A helical surface that mixes methionine, leucine and alanine with basic and hydrogen-bonding side chains poses a double problem: a binder has to cover the nonpolar patches while leaving the polar groups with partners or access to water. Such a site on the cadmium efflux system accessory protein from Bacillota was the target for a 64-residue minibinder with two helices.

Target sequence: MSSEKVTRLSNDTCDTFSYDEEKVSRIRAKIDQVSGVEMIFKALSDATRLKIAYALTLEKELCVCDVANIIGATTATASHHLRLLRNMGLARYRKEGKMVFYSLEDDHVRQLVSIAMIHEKEGIRHGR

Starting binder: MRKLTRAEKMKKILEIADEAEKIIAKIDEGMKKRGAKKYSKEQAKLLDEVFKEYDRKVEKVFAQ

Co-folded model of the target and the binder:
């Protein structure tokens, strides 16, 4: 026998016959605009790659060797992740002699990573 | 054959990257098992080949 109350999920659901048809239609016409944007989040969802992106928010640019030492990985591993970020349009590089320096593609990418860090810190305080 | 969308290209790039990552990890494991701090001449050559093949595949994706 269960003494628990029935679930309270009814507060966060709605009958499809009670939805705002005009609002839904207007938004539905725009929702496909997100197509392709989800790939940015897939690129940043790897823990190592996210550490690299974050390191690039802390400095204007970093060479591959510095990135490898920062994340505690081989230069091959660091180069691989940096090339992936570049190929995904999230990072750019420049050459200076034999050295290759990476930076985030633009300020939008920097803001995205930085805001995610801020949000996580607020979530940790709230979850206390 | 139809041209790839940006999303389709990025998905292929992620797949190509996953393949390369597995090979790099295997080479790094081999270096660790030797107790080495540097790649051998053979490992360095293999890594060069891995990155060349990775770049070739990515270029092909962007050409589609």
């Amino acid at each position: 026998m269960s003494s628990e109350k029935v679930t309270r999920l009814s507060n966060d659901t709605c009958d499809t016959f009670s939805y705002d048809e005009e609002k839904v239609s207007r938004i539905r016409a725009k929702i496909d605009q997100v197509s392709g944007v989800e790939m940015i989040f897939k690129a940043l969802s790897d823990a190592t790659r996210l550490k690299i992106a974050y390191a690039l928010t802390l400095e204007k640019e970093l060479c591959v060797c510095d990135v490898a030492n920062i994340i505690g990985a081989t230069t091959a591993t660091a180069s691989h992740h940096l090339r992936l970020l570049r190929n995904m349009g999230l990072a750019r590089y420049r050459k200076e002699g034999k050295m290759v320096f990476y930076s985030l593609e633009d300020d939008h990418v920097r803001q995205l990573v930085s805001i995610a860090m801020i949000h996580e810190k607020e979530g940790i305080r709230h979850g206390r | 054959m139809r041209k790839l969308t940006r999303a389709e290209k990025m998905k292929k790039i992620l797949e190509i990257a996953d393949e390369a990552e597995k090979i790099i990890a295997k080479i790094d494991e081999g270096m660790k098992k030797r107790g080495a701090k540097k790649y051998s001449k053979e490992q360095a050559k293999l890594l060069d080949e891995v990155f060349k093949e990775y770049d070739r595949k990515v270029e092909k994706v962007f050409a589609q």

All structures and effects described here were computed by structure prediction, and none was measured. In each step, a script made replacements in the parent sequence, the best binder design up to that point, and only improvements were carried forward.

## Step 1: positions 10, 21 and 58

The binder replacements were Met10 to Leu, Glu21 to Asp and Val58 to Ile. Met10 had rested on target Met39 and Met88, Glu21 on target His80 near Asp46, and Val58 on target Asn87. Together they were predicted to reduce affinity. No reliable binding pose emerged, so the loss could not be traced to any one of these conservative changes.

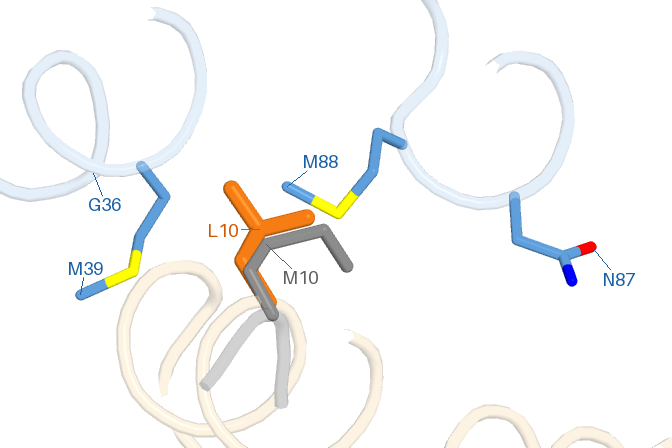
Met10 to Leu near target Met39 and Met88, with the old side chain gray, the new one orange and target residues blue. In every panel, a dashed line is a polar contact in that particular model; the text goes by what most predictions agree on, which may be fewer bonds.

## Step 2: positions 13 and 62

Ile13 to His and Phe62 to Leu altered residues that touched target Met88 and Asn87, respectively. Versus the parent sequence, the variant was modelled as the weaker binder. His13 reached target Leu84, Asn87 and Met88, but Leu62 made no lasting contact, and binder Tyr54 left target Arg83. Those losses, or a polar ring beside nonpolar residues, may have been responsible.

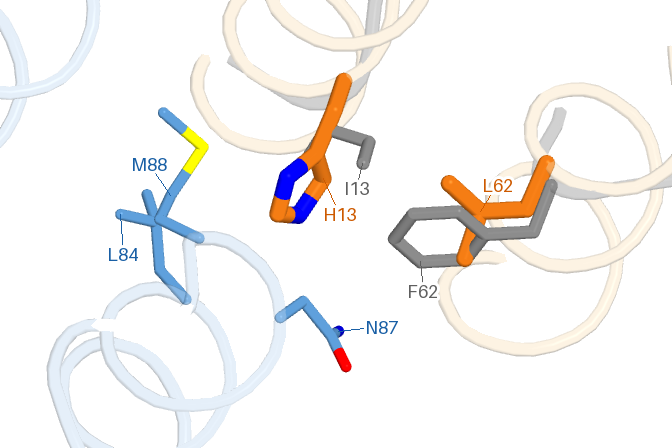
Ile13 to His and Phe62 to Leu, with target Leu84, Asn87 and Met88.

## Step 3: position 6

Arg6 to Glu reversed the charge of a residue that only grazed target Met88. The variant was predicted to be about as good a binder as the parent sequence, which was retained. Glu6 had no persistent partner, suggesting that charge mattered little at this edge of the interface.

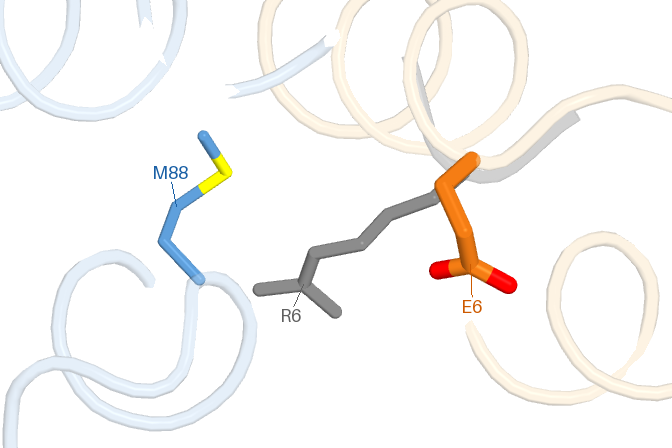
Arg6 to Glu, with target Met88.

## Step 4: position 21

Glu21 to Thr removed a carboxylate that lay against target His80 and near the like charge of target Asp46. The replacement lowered the predicted affinity. Thr21 hydrogen-bonded to His80, while binder Tyr54 lost its packing against target Arg83. The new bond and the relief of repulsion apparently did not make up for the longer side chain's packing on the histidine.

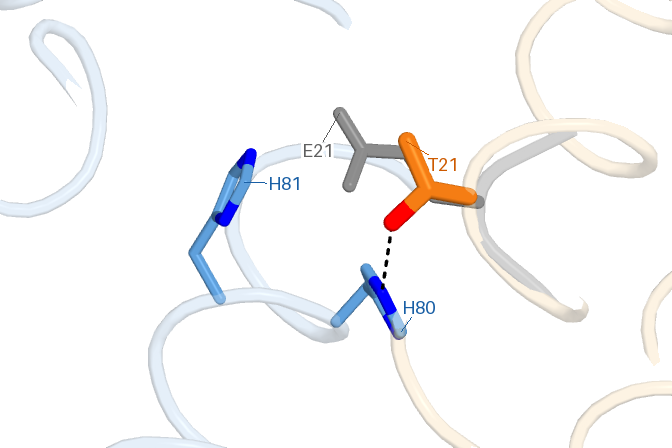
Glu21 to Thr, with target His80 and His81.

## Step 5: positions 50, 55 and 62

Val50 to Leu, Asp55 to Glu and Phe62 to Lys all fell in the second helix. Val50 had no regular target contact, Asp55 formed a salt bridge with target Arg83, and Phe62 leaned on target Asn87. Versus the parent sequence, this variant was predicted to be the stronger binder, and all three replacements were kept.

Glu55 paired with both target Arg83 and Arg86 and hydrogen-bonded to Asn87, which lost its bond to binder Tyr54. Leu50 stayed off the interface, and Lys62 touched target Asn87 close to the positive Arg86. Glutamate's extra methylene plausibly supplied useful reach, although its effect was not isolated.

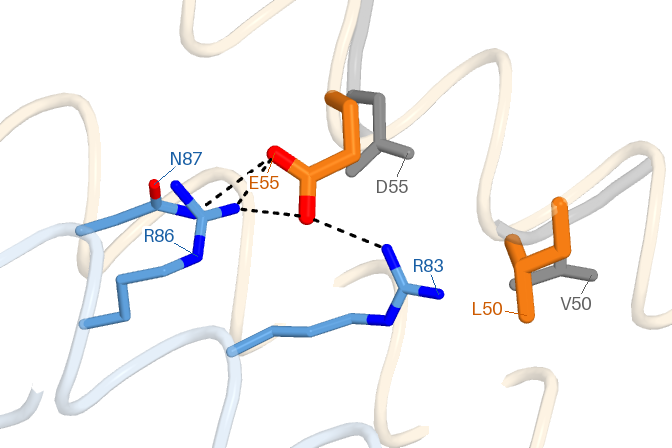
Asp55 to Glu and Val50 to Leu, with target Arg83, Arg86 and Asn87.

## Step 6: position 54

Tyr54 to Phe removed the hydroxyl from a ring lying against target Arg83. The variant was computed to be a better binder than the parent sequence and took its place. Phe54 kept Arg83 and added target Leu84, although binder Ile13 and Leu14 eased away from target Met88 and Met39, respectively. With its bond to target Asn87 already gone, the hydroxyl may have cost more to desolvate than it returned.

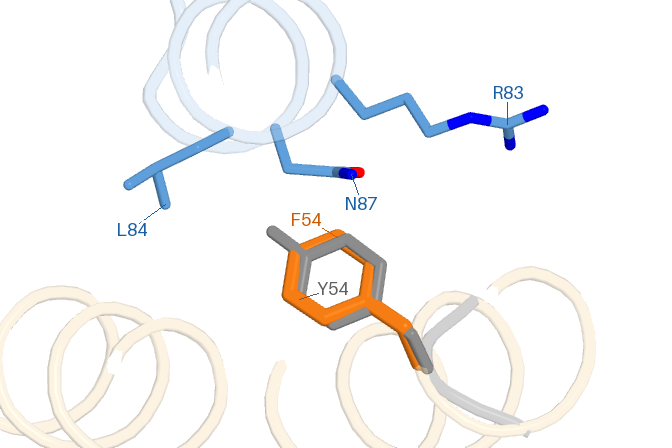
Tyr54 to Phe, with target Arg83, Leu84 and Asn87.

## Step 7: positions 6 and 21

Arg6 to Gln was combined with Glu21 to Val. Arg6 had brushed target Gly36 and Met88, and Glu21 still lay on target His80. The pair sharply reduced predicted affinity. Gln6 made no stable contact, and Val21 scarcely reached His80. As in step 4, a short, branched residue seemed ill suited to position 21, though Gln6 may have contributed.

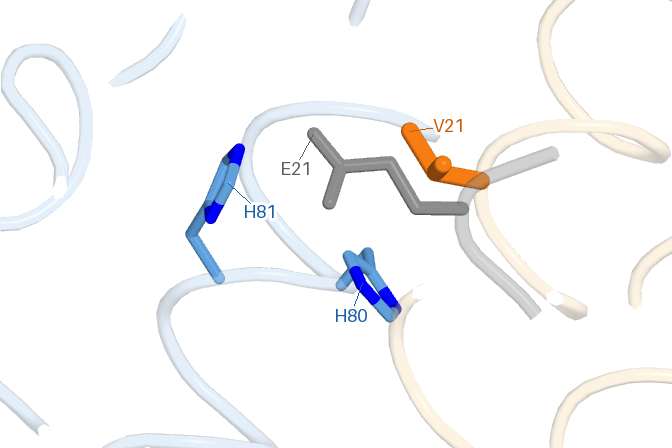
Glu21 to Val, with target His80 and His81.

## Step 8: positions 6, 13 and 14

The replacements were Arg6 to Val, Ile13 to Phe and Leu14 to Val. Arg6 and Ile13 had made only glancing contacts, whereas Leu14 sat against target Leu84 and Met88. Versus the parent sequence, the variant was expected to bind more weakly. Val6 met target Glu38 and Phe13 met target Met39, but Val14 lost touch, and the backbone hydrogen bond between binder Ala17 and target His80 disappeared. Peripheral gains probably failed to offset central losses.

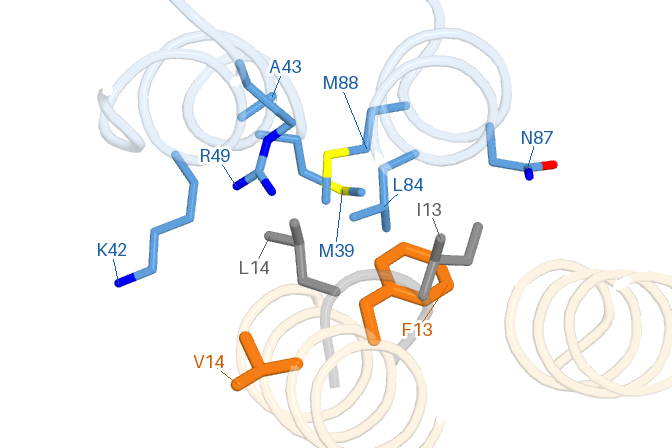
Leu14 to Val and Ile13 to Phe, with target Met39, Lys42, Leu84 and Met88.

## Step 9: positions 7 and 21

Ala7 to Ile accompanied Glu21 to Thr. Ala7 had skimmed target Gly36, Glu38 and Met39, while Glu21 contacted target His80. The variant was predicted to be a far worse binder than the parent sequence, and it could not be placed with confidence. Thr21 alone had cost less in an earlier background, so added bulk at position 7 may have compounded the loss.

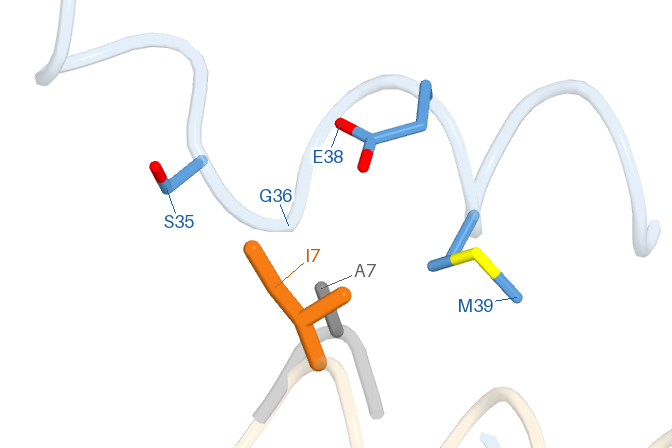
Ala7 to Ile, with target Ser35, Gly36, Glu38 and Met39.

## Step 10: positions 51, 54 and 62

This step combined Phe51 to Leu, Phe54 to Leu and Lys62 to Arg. Phe51 had covered target Ala76, Ser79, His80 and Arg83, Phe54 had touched target Arg83 and Leu84, and Lys62 had hydrogen-bonded to target Asn87. The replacements greatly reduced the computed affinity and left the pose uncertain. Losing two broad aromatic surfaces was a plausible cause, but could not be separated from the effect of Arg62.

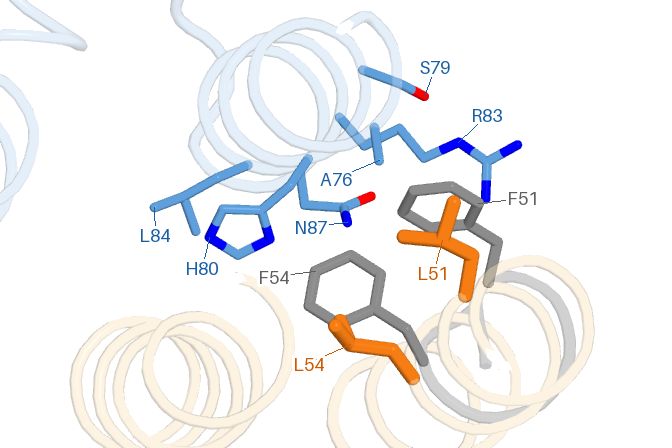
Phe51 to Leu and Phe54 to Leu, with target Ala76, His80, Arg83 and Leu84.

## Step 11: positions 7, 24 and 55

Ala7 to Val, Ile24 to Phe and Glu55 to Arg were made together. Ala7 lay at the rim, Ile24 against target Ala76 and His80, and Glu55 among target Arg83, Arg86 and Asn87. Versus the parent sequence, the variant was modelled as much the weaker binder. No dependable complex was obtained. Arg55 would be expected to repel the target arginines, and Phe24 might also have crowded the interface.

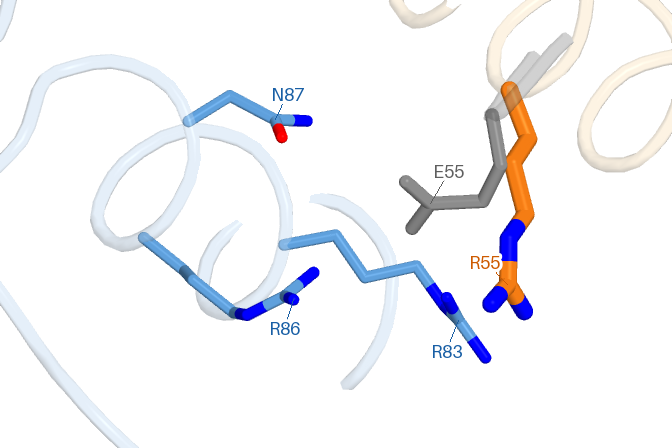
Glu55 to Arg, with target Arg83, Arg86 and Asn87.

## Step 12: position 51

Phe51 to Val changed only the residue spanning target Ala76, Ser79, His80 and Arg83. In the prediction, the variant was a much worse binder than the parent sequence. Of those partners, Val51 retained just Arg83, and binder Glu55 lost its hydrogen bond to target Asn87. This stretch of target helix appeared to need a side chain broad enough to cover successive turns.

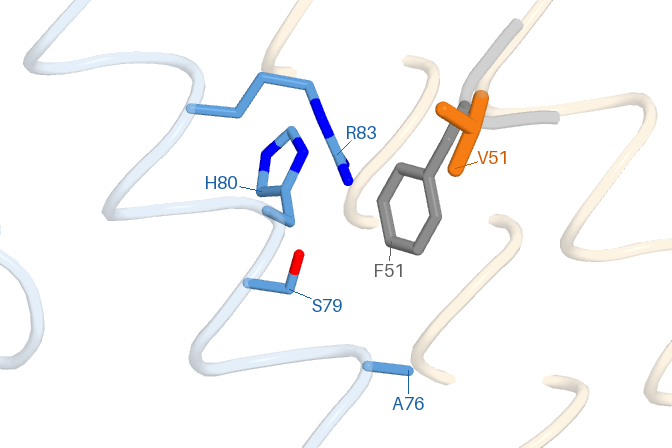
Phe51 to Val, with target Ala76, Ser79, His80 and Arg83.

## Step 13: positions 14, 19 and 58

The replacements were Leu14 to Phe, Glu19 to Ala and Val58 to Met. Leu14 had contacted target Leu84 and Met88, Glu19 had no consistent target partner, and Val58 touched target Asn87. The set enhanced predicted affinity and was carried forward.

Phe14 lay against target Lys42 and Met88, Met58 stayed on target Asn87, and Ala19 remained outside the interface. Elsewhere, binder Arg6, Ile13 and Phe54 settled onto target Gly36, Met88 and His80, respectively, and binder Glu21 was no longer close to target Asp46. The gain may have reflected a closer overall fit, with no single replacement shown to be responsible.

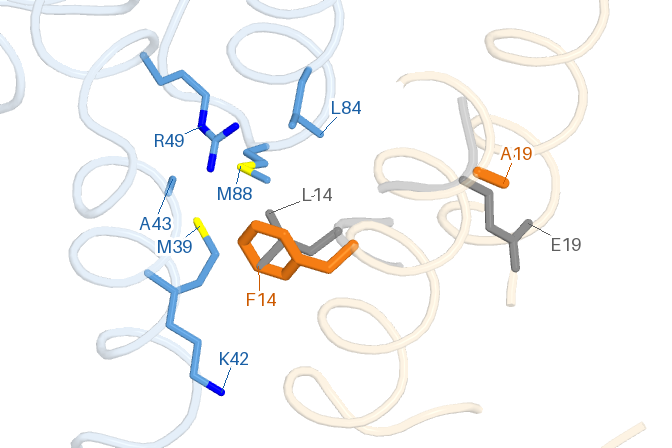
Leu14 to Phe and Glu19 to Ala, with target Lys42, Ala43, Leu84 and Met88.

## Step 14: position 14

Phe14 to Ile exchanged the ring on target Lys42 and Met88 for a smaller, branched side chain. Versus the parent sequence, the variant was computed to be the weaker binder. Ile14 made only marginal contact with either residue, which suggested that this position needed reach as well as hydrophobicity.

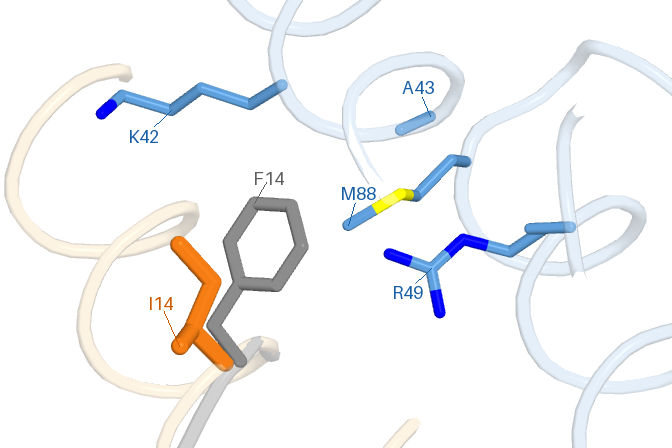
Phe14 to Ile, with target Lys42, Ala43, Arg49 and Met88.

## Step 15: position 47

Leu47 to Glu placed a charge where leucine had rested on target Ala76. The variant was predicted to bind far worse than the parent sequence, and no trustworthy pose was found. An alanine methyl group offers a carboxylate nothing in exchange for lost water, which probably accounted for the penalty.

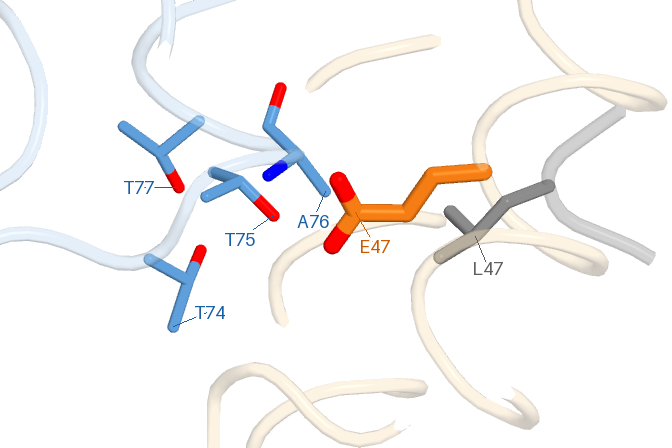
Leu47 to Glu, laid onto the parent sequence's pose, with target Thr74, Thr75, Ala76 and Thr77.

## Step 16: positions 6 and 13

Arg6 to Glu and Ile13 to Met changed residues lying against target Gly36 and Met88, respectively. The pair enhanced the modelled affinity, and both were kept. Each new residue had the same partner as before, so the contacts did not explain the gain. Glu6 had been neutral in step 3, hinting at a role for the flexible Met13, but that comparison involved a different parent sequence.

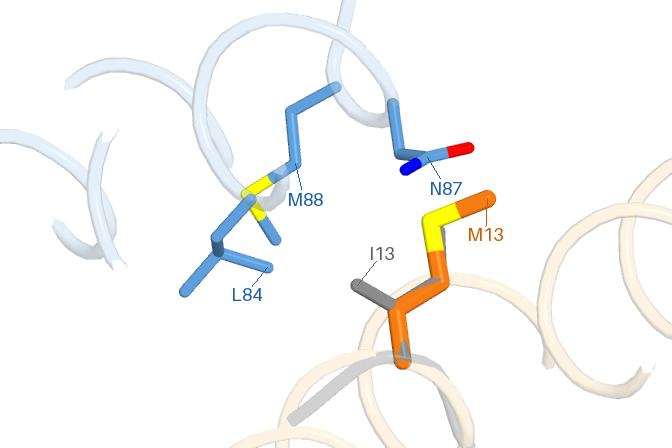
Ile13 to Met, with target Leu84, Asn87 and Met88.

## Step 17: positions 17, 21 and 28

Ala17 to Leu, Glu21 to Pro and Asp28 to Trp all fell in the first helix. Ala17 had touched target Leu84 and made a backbone hydrogen bond to target His80, Glu21 lay on that histidine, and Asp28 hydrogen-bonded to target Thr74 and Thr77. Versus the parent sequence, the variant was predicted to be far weaker, and its pose was unresolved. Crowding by leucine, helix distortion by proline and loss of the threonine bonds were all possible causes.

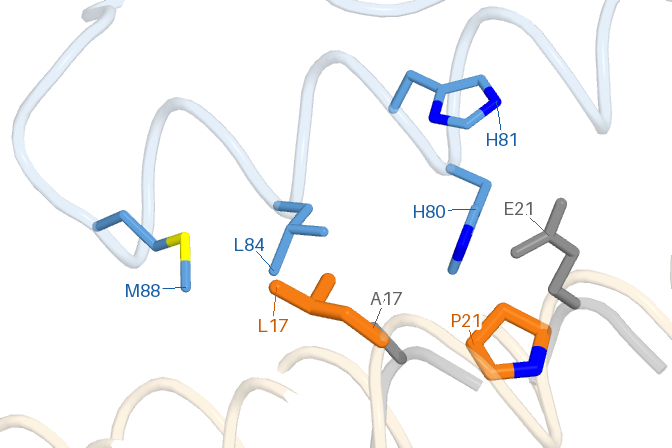
Ala17 to Leu and Glu21 to Pro, overlaid on the parent sequence's pose, with target His80, His81, Leu84 and Met88.

## Step 18: positions 13, 28 and 51

The replacements were Met13 to Arg, Asp28 to Tyr and Phe51 to Leu. Met13 had contacted target Met88, Asp28 target Thr74 and Thr77, and Phe51 the surface around target His80. The variant was computed to be a far worse binder than the parent sequence, with no convincing pose. Leu51 had also featured in the large loss of step 10, but the charge at position 13 or the missing carboxylate at 28 could equally have mattered.

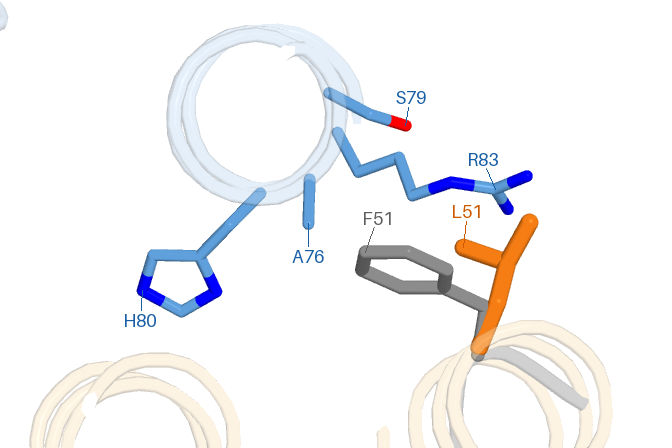
Phe51 to Leu, overlaid on the parent sequence's pose, with target Ala76, Ser79, His80 and Arg83.

## The resulting design and the site's preferences

The best design was that of step 16, which had a confidently modelled interface and was predicted to bind far better than the starting binder. It carried Arg6 to Glu, Ile13 to Met, Leu14 to Phe, Glu19 to Ala, Val50 to Leu, Tyr54 to Phe, Asp55 to Glu, Val58 to Met and Phe62 to Lys.

Final binder: MRKLTEAEKMKKMFEIADAAEKIIAKIDEGMKKRGAKKYSKEQAKLLDELFKEFERKMEKVKAQ

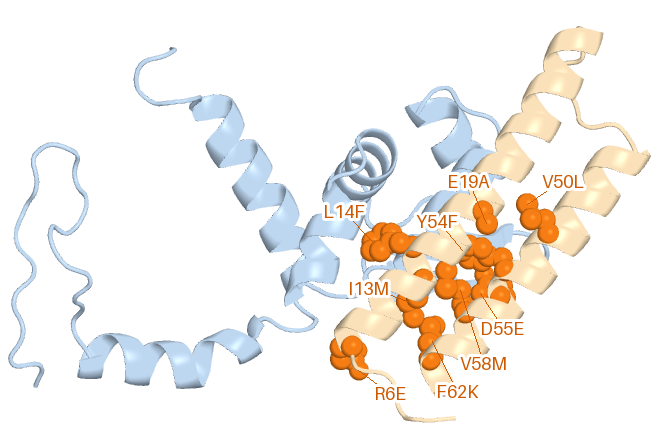
The final complex, with the target pale blue, the binder pale orange and side chains that differ from the start as orange spheres.

The predictions favored a nonpolar, aromatic center on the binder: Phe51 across target Ala76, Ser79, His80 and Arg83, Phe54 on target His80, Arg83 and Leu84, Phe14 on target Lys42, Ala43 and Met88, and Leu47 on target Ala76. Single replacements supported each of these choices, as well as Glu21 over threonine against target His80.

Evidence for the surrounding positions came mainly from combined replacements and was less direct. The favored design placed Glu55 between target Arg83 and Arg86, Asp28 at the hydroxyls of target Thr74 and Thr77, and the small Ala17 and aliphatic Ile24 beside target His80. Flexible methionines at binder positions 10, 13 and 58 covered target Met39, Met88 and Asn87, respectively, while position 6 tolerated either charge.

The predictions disfavored short, branched side chains at binder positions 14, 21 and 51, and a carboxylate at 47. Variants that included a positive charge at 55, proline at 21 or added bulk at 7, 17, 24 or 28 also fared poorly, although none of those changes was tested alone.